# Side-chain replacements in a minibinder for MraZ

The target is the transcriptional regulator MraZ: MFQGSHAITMDAKGRMAIPAKYRDTLADACEGRIVVTAHTQDRCLLVYPETEWAEILPKIEALPSFNKAALRAQRLLIGYATTLELDGNGRVLLPPTLRDYANFDKKLMLVGLGKKFELWSEEAWFASIADVDDGDELPQEMLTLSL

The starting binder is: MSERQRAFLNMFMGNYFSEEEMEEVFEKFKKMSFEEQREVINKGREKGLISEVVAKNGLKAIDKLERTGSRLALLTAVVFVLYIIAMARAQ

In silico complex, binder last:
Amino acid sequence: MFQGSHAITMDAKGRMAIPAKYRDTLADACEGRIVVTAHTQDRCLLVYPETEWAEILPKIEALPSFNKAALRAQRLLIGYATTLELDGNGRVLLPPTLRDYANFDKKLMLVGLGKKFELWSEEAWFASIADVDDGDELPQEMLTLSL
Amino acid sequence: MSERQRAFLNMFMGNYFSEEEMEEVFEKFKKMSFEEQREVINKGREKGLISEVVAKNGLKAIDKLERTGSRLALLTAVVFVLYIIAMARAQ
């Protein structure tokens, strides 16, 4: 179970460390192999344990191809998908194409969402959460869906 | 602080702070004037704890809080303050 946010610094080569608290889980679940791909709705990345990606990929492939939104989703999710392996220090090297898609600089936010993560630039993450609607109460679904 | 407010802050900052710490910051923040709230953000920027862009978004949240009194805007602004504190601790 992945939850909460972690501030991460990517080095000049594009390497980032996975938080230590998740390394045993990833080692046990998927031998340290993750799939990183483009998010369809935001300029951020999705990060899946390889075993979770294997369950999701057939569902993505089964999307109805006659729908433009479904086709775009397939192109992004499958077309950018890259398998990465954590090294001995718990780091992965992000491909330049994925870094470009998400407009990464040095400071990133890794956000746990249960069985997957999102990976954002720090600036994009805080811009997204700063965009609040005037007077709105927290939706009940927001609290329940995040579980 | 209500149960829902606690859940909101824990969702964003629970990896950095206990609920007691988050409640302390929340209550202190509520007692600040808007000028004092903005000064926390500006000092975080000046100390290099957050970027200009992150600071602008923190100030935007305080502006919305001042304009509307929204509970969501309050919680969002507190997340920015908690983040600044977390970055200060990481130094």
């Amino acid at each position: 179970m992945f939850q909460g946010s972690h501030a991460i610094t990517m080095d000049a080569k594009g390497r980032m460390a996975i938080p230590a608290k998740y390394r045993d889980t990833l080692a046990d679940a998927c031998e340290g192999r993750i799939v990183v791909t483009a998010h369809t709705q935001d300029r951020c990345l999705l990060v899946y344990p390889e075993t979770e990606w294997a369950e999701i990929l057939p569902k993505i492939e089964a999307l109805p191809s006659f729908n433009k939104a479904a086709l775009r989703a397939q192109r992004l999710l499958i077309g950018y998908a890259t398998t990465l392996e954590l090294d001995g220090n718990g780091r992965v090297l992000l491909p330049p194409t994925l870094r470009d898609y998400a407009n990464f600089d040095k400071k990133l936010m890794l956000v746990g969402l249960g069985k997957k993560f999102e990976l954002w630039s720090e600036e994009a993450w805080f811009a997204s959460i700063a965009d609040v609607d005037d007077g709105d109460e927290l939706p009940q679904e927001m609290l329940t869906l995040s579980l | 602080m209500s149960e829902r407010q606690r859940a909101f802050l824990n969702m964003f900052m629970g990896n950095y702070f206990s609920e007691e710490e988050m409640e302390e910051v929340f209550e202190k923040f509520k007692k600040m004037s808007f000028e004092e709230q903005r000064e926390v953000i500006n000092k975080g920027r000046e100390k290099g704890l957050i970027s200009e862009v992150v600071a602008k978004n923190g100030l935007k949240a305080i502006d919305k809080l001042e304009r509307t009194g929204s509970r969501l805007a309050l919680l969002t602004a507190v997340v920015f303050v908690l983040y600044i504190i977390a970055m200060a601790r990481a130094q």

None of these binders was made or assayed, so every structure and binding effect is a prediction.

## K43->R + K56->E

Binder residues K43, in helix 3, and K56, in helix 4, make no lasting contact with MraZ. What do arginine and glutamate do here?

Result: The predicted effect is neutral, and the starting design remains the baseline. Neither new side chain engages the target, which probably explains the tolerance, although binder Y83 loses contact with target A7.

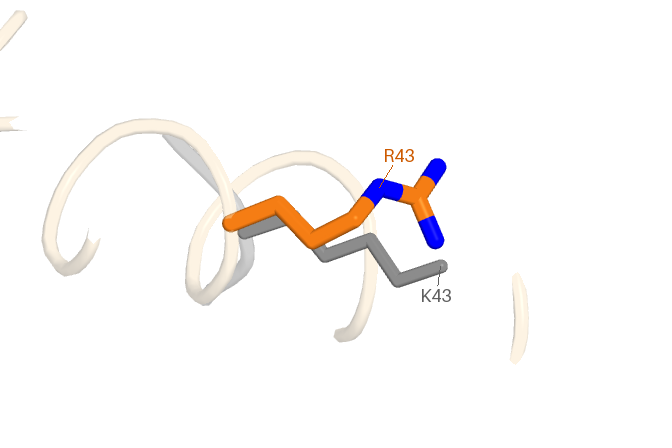
K43->R, with the old side chain gray and the new one orange; target residues, blue in other close-ups, are too distant to appear. These views use one predicted model apiece and draw its polar contacts as dashes; the text goes by what most predictions agree on, which may be fewer bonds.

## V79->F + Y83->N

In binder helix 5, V79 grazes target F126 and I129, while Y83 rests against target A7, M109, E122 and F126 and hydrogen-bonds to E122. What if one position gains a ring and the other gives one up?

Result: The calculation strongly disfavors the pair and finds no reliable binding pose. Asparagine is probably too small to fill the tyrosine's place, though crowding by the new phenylalanine could also contribute.

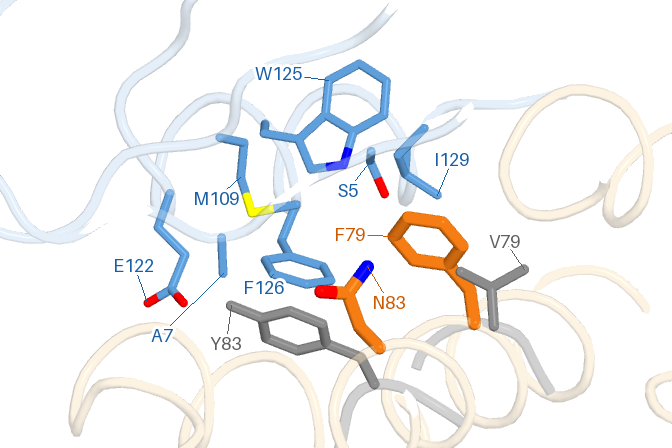
V79->F + Y83->N among target A7, M109, E122, F126 and I129.

## F12->L

F12, in binder helix 1, lies against target W125 and I129 and makes a backbone hydrogen bond to S5. How does leucine compare?

Result: Predicted binding is essentially unchanged, so F12 stays. Leucine loses target I129 but keeps W125, and the binder gains backbone hydrogen bonds with target G4 and S5, which may offset the smaller hydrophobic surface.

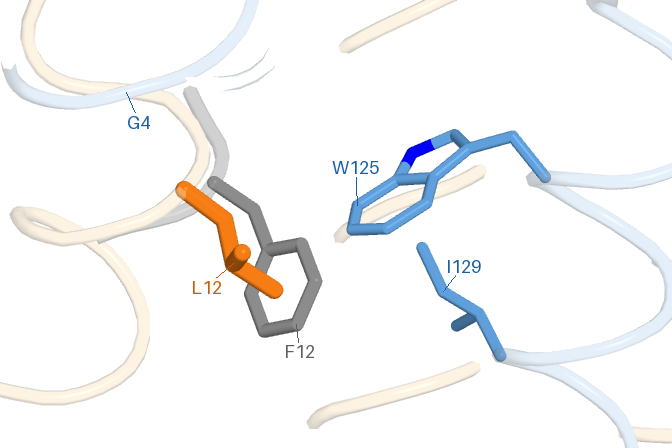
F12->L beside target G4, W125 and I129.

## L49->E + R67->K

Binder loop residue L49 brushes target K107, and R67 in helix 4 has no regular partner. What happens with glutamate and lysine?

Result: The predicted effect is negative, and the pair is dropped. The variant cannot be placed confidently on MraZ, and the sparse original contacts do not explain why.

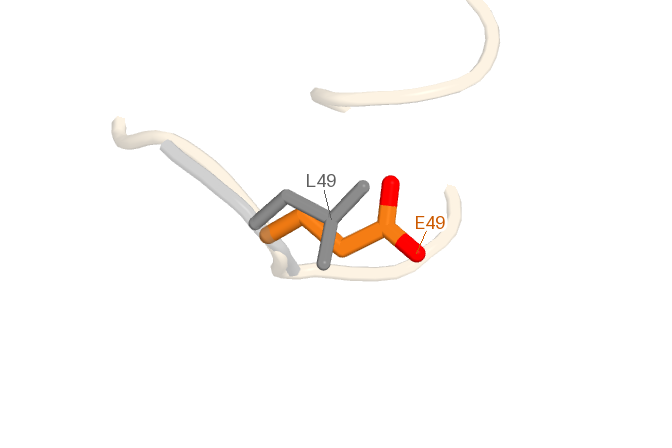
L49->E, with no target residue near enough to draw.

## S70->N

S70 sits in a binder loop, just within reach of target G135 and D136. Does asparagine change anything?

Result: The calculation is indifferent, and the baseline stands. Asparagine skims the same two residues, suggesting that either small polar side chain suits this edge.

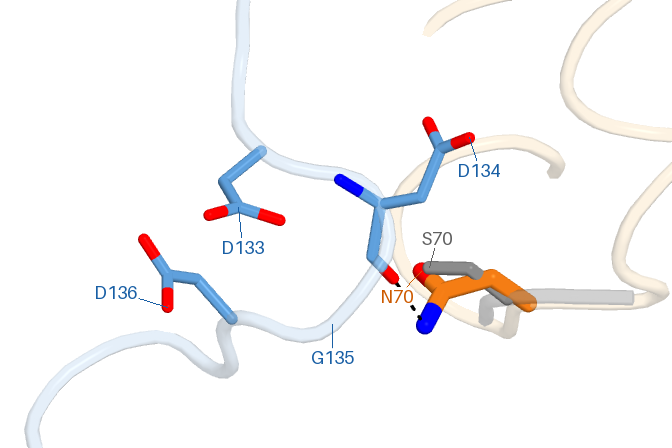
S70->N alongside target residues D133 to D136.

## N15->D

In binder helix 1, N15 hydrogen-bonds to target K21 and the backbone of Q3 and S5, and leans on H6. How does the similarly shaped aspartate fare?

Result: It is predicted to diminish binding sharply, leaving no dependable pose, so N15 stays. Asparagine's amide both donates and accepts hydrogen bonds, whereas aspartate's carboxylate only accepts. Losing the donor probably outweighs any attraction to target K21.

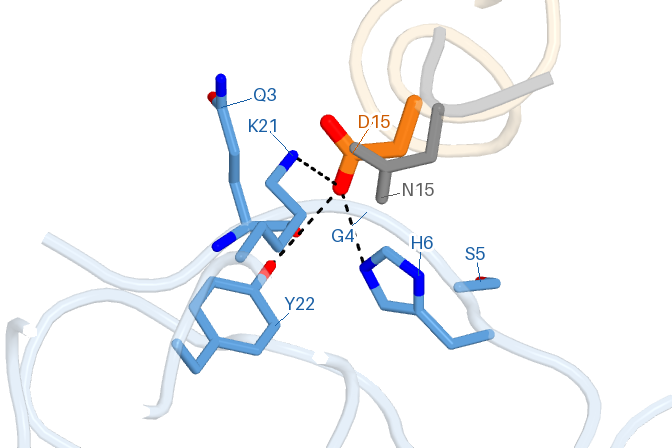
N15->D with target Q3, S5, H6 and K21.

## V54->K

V54, in binder helix 4, nestles against target E122, E123 and F126. What does lysine do beside two glutamates and a ring?

Result: The predicted effect is strongly negative, and lysine is set aside. No convincing complex emerges. The site likely needs nonpolar packing against the ring and the glutamates' carbon stems, which a long, charged side chain supplies poorly.

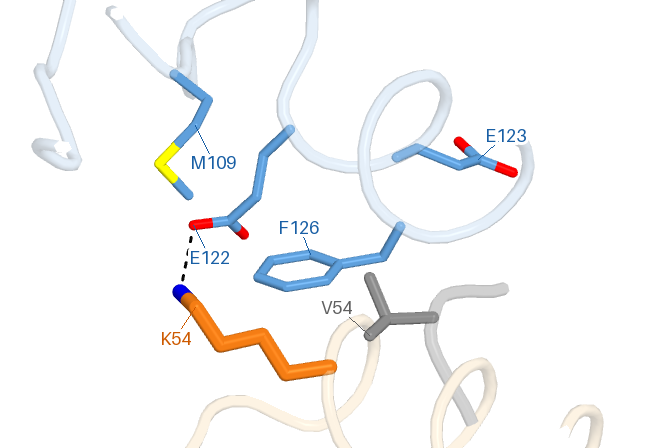
V54->K near target M109, E122, E123 and F126.

## F80->Y

F80, in binder helix 5, presses on target F126 and A130. What difference does tyrosine's extra hydroxyl make?

Result: Tyrosine is heavily disfavored by the calculation, so F80 remains. The binder's placement becomes uncertain, perhaps because this hydrophobic patch has little room for a polar group that must shed its water.

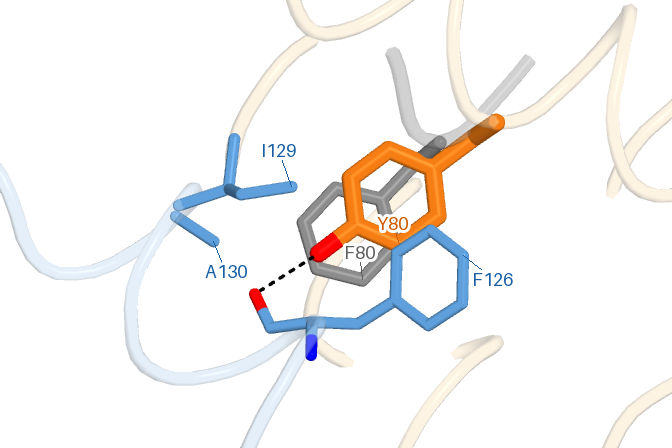
F80->Y facing target F126, I129 and A130.

## R4->V + F8->N

Early in binder helix 1, R4 touches target L143, and F8 meets target L138 and M142. What follows from valine and asparagine?

Result: The net predicted effect is neutral, and neither is kept. V4 reaches target S146 and L147, N8 has no stable contact, and binder Y83 loses target A7. Either the changes cancel or this end contributes little.

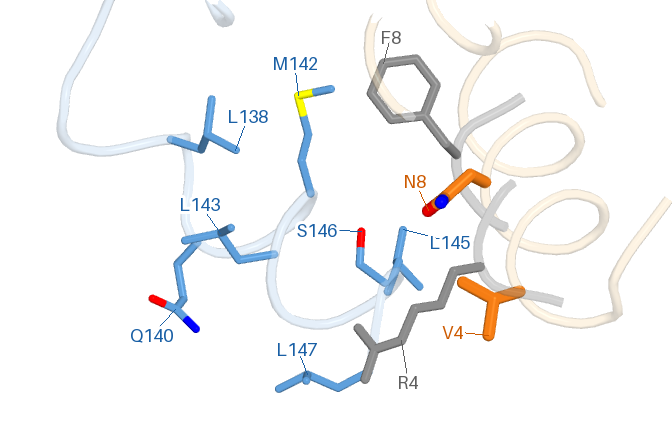
R4->V + F8->N with target L138, M142, L143, S146 and L147.

## R71->E

R71, in binder helix 5, has no persistent target contact. Does reversing its charge matter?

Result: The replacement is predicted to boost binding and enters the baseline. E71 only grazes target L138, but binder L72 now meets target D136, and binder L75 meets target L138. The benefit may come indirectly from this packing, since charge attraction would not draw glutamate toward such an acidic loop.

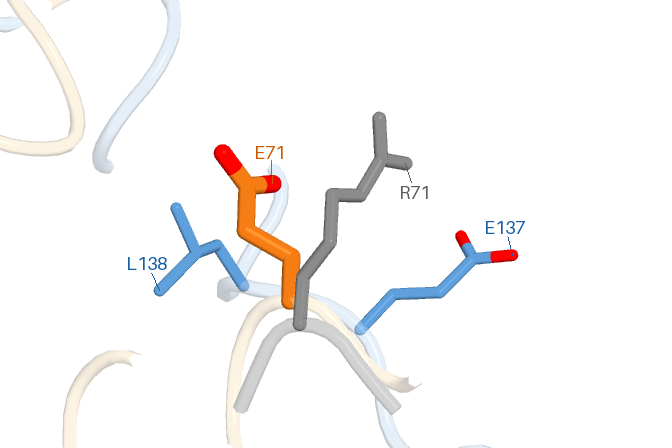
R71->E near target E137 and L138.

## N15->T + Y16->T

In the new baseline, binder N15 hydrogen-bonds to target H6, K21 and the backbone of Q3 and S5. Its helix 1 neighbor Y16 bonds to the backbone of target A7. How do two threonines compare?

Result: The calculation strongly disfavors them, and the baseline holds. No trustworthy pose remains. Threonine may be too short to rebuild these bonds, though the cost of each replacement cannot be separated.

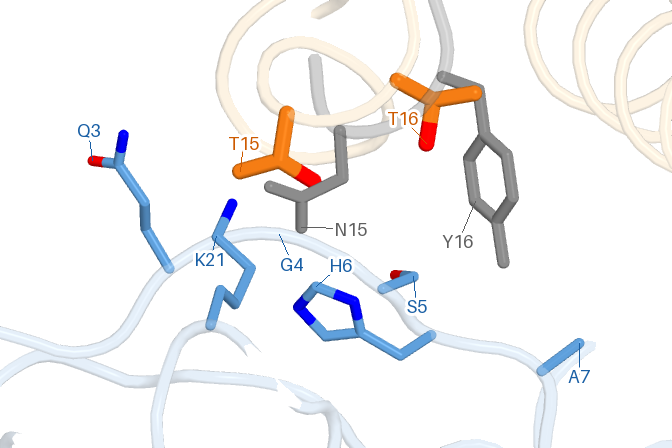
N15->T + Y16->T beside target Q3 to A7 and K21.

## V54->I + K64->Q

In binder helix 4, V54 contacts target E122, E123 and F126, while K64 touches target V132 and hydrogen-bonds to its backbone. What do isoleucine and glutamine bring?

Result: The predicted effect is positive, and both are carried forward. I54 keeps the same partners. Q64 still touches target V132 but now hydrogen-bonds to D134 and the backbone of D133. Binder T76 gains contact with target I129 as binder F80 loses it. Fuller packing, the new hydrogen bonds or both could be responsible.

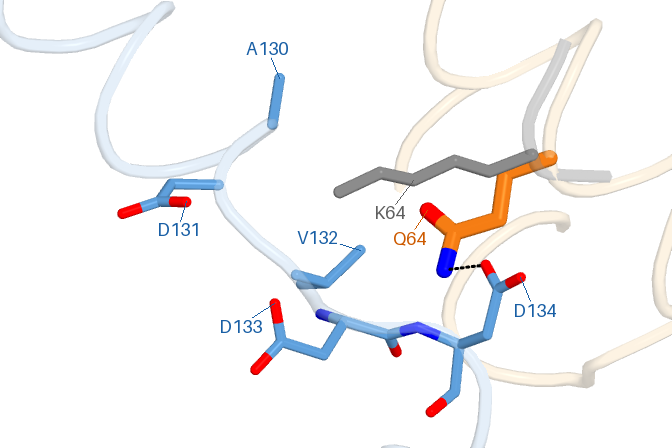
K64->Q alongside target residues A130 to D134.

## L75->E

L75, in binder helix 5, now rests on target L138. What happens with glutamate here, one turn from binder E71?

Result: Binding is predicted to diminish, so leucine stays. E75 finds no steady partner, and binder Q64 loses its bond to target D133. Other contacts come and go, but the likeliest cost is breaking the hydrophobic leucine pair.

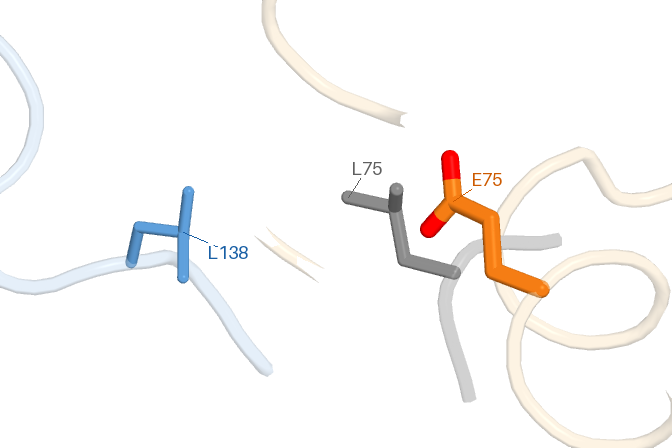
L75->E opposite target L138.

## I54->M + T76->W

Binder I54 sits against target E122, E123 and F126, and T76 in helix 5 touches target I129. How do the longer methionine and larger tryptophan fare?

Result: The predicted effect is large and negative, and both are discarded. The complex has no well-defined pose. Tryptophan may be too bulky, or flexible methionine may fit less snugly, but neither is tried alone.

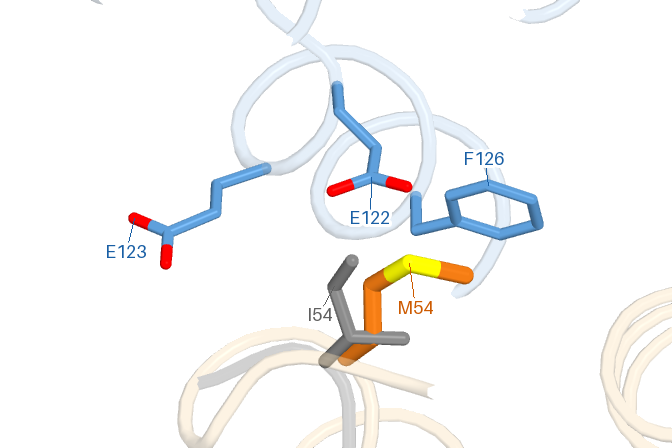
I54->M laid onto the baseline's pose, with target E122, E123 and F126.

## A61->V + T76->V

A61, in binder helix 4, has no consistent contact, while binder T76 lies against target I129. What does valine do at both positions?

Result: The pair is favored by the calculation and joins the baseline. V61 reaches target A130, V76 contacts target I129 and V132, and binder F80 regains I129. Enlarging alanine and exchanging threonine's hydroxyl for a methyl both plausibly suit this nonpolar surface, though their shares are unknown.

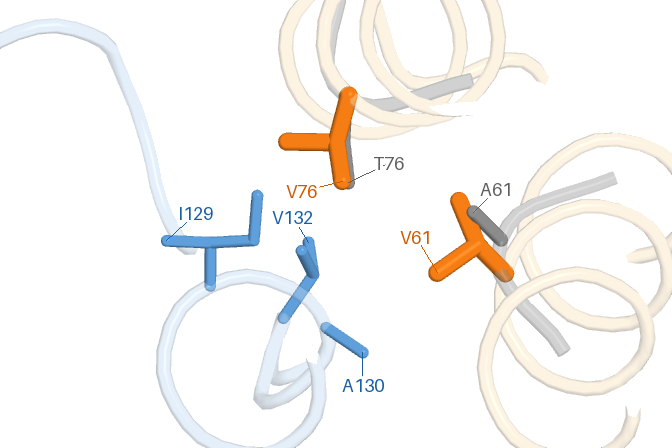
A61->V + T76->V around target I129, A130 and V132.

## V76->F + F80->Y

In binder helix 5, V76 touches target I129 and V132, and F80 covers target F126, I129 and A130. What happens with phenylalanine and tyrosine?

Result: They are predicted to diminish binding greatly, and the baseline is unchanged. F76 keeps both partners. Y80 hydrogen-bonds to the backbone of target F126 but loses I129 and A130, and binder Q64 loses its bond to target D133. Tyrosine is the likelier cause, given its earlier result alone, though F76 may add crowding.

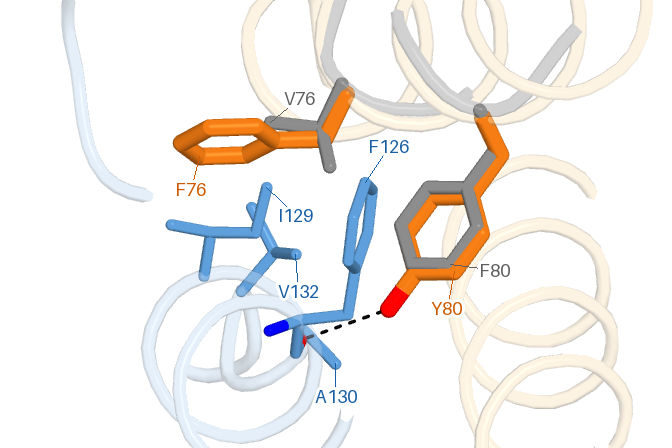
V76->F + F80->Y with target F126, I129, A130 and V132.

## What MraZ wants from a binder

The best design in the series carries V54->I + A61->V + K64->Q + R71->E + T76->V. The calculation strongly favors it over the start and models its interface confidently.

Its sequence is: MSERQRAFLNMFMGNYFSEEEMEEVFEKFKKMSFEEQREVINKGREKGLISEVIAKNGLKVIDQLERTGSELALLVAVVFVLYIIAMARAQ

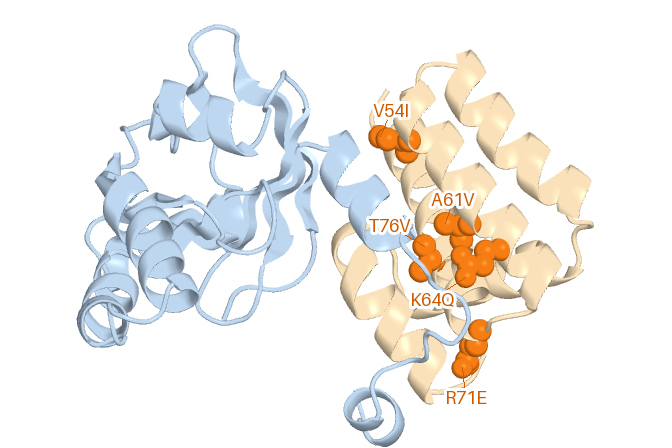
The final complex, with MraZ pale blue, the binder pale orange and side chains that differ from the start as orange spheres.

The predictions favor a hydrophobic face against target residues E122 to V132. On the binder, that means phenylalanine at 80, probably tyrosine at 83, and compact, branched nonpolar side chains at 54, 61 and 76, with L75 covering target L138 nearby.

Around that face, they favor hydrogen bonds from binder N15 and Y16 to the target's N-terminal segment, and from binder Q64 to the target's V132 to D134 loop. Glutamate is preferred to arginine at binder position 71, while 4, 8, 12, 43, 56 and 70 tolerate the replacements tried.

The calculation disfavors aspartate at binder position 15, lysine at 54, glutamate at 75 and tyrosine at 80. On the evidence of paired replacements only, it also argues against large rings at 76, shorter side chains at 16 and 83, and L49->E + R67->K.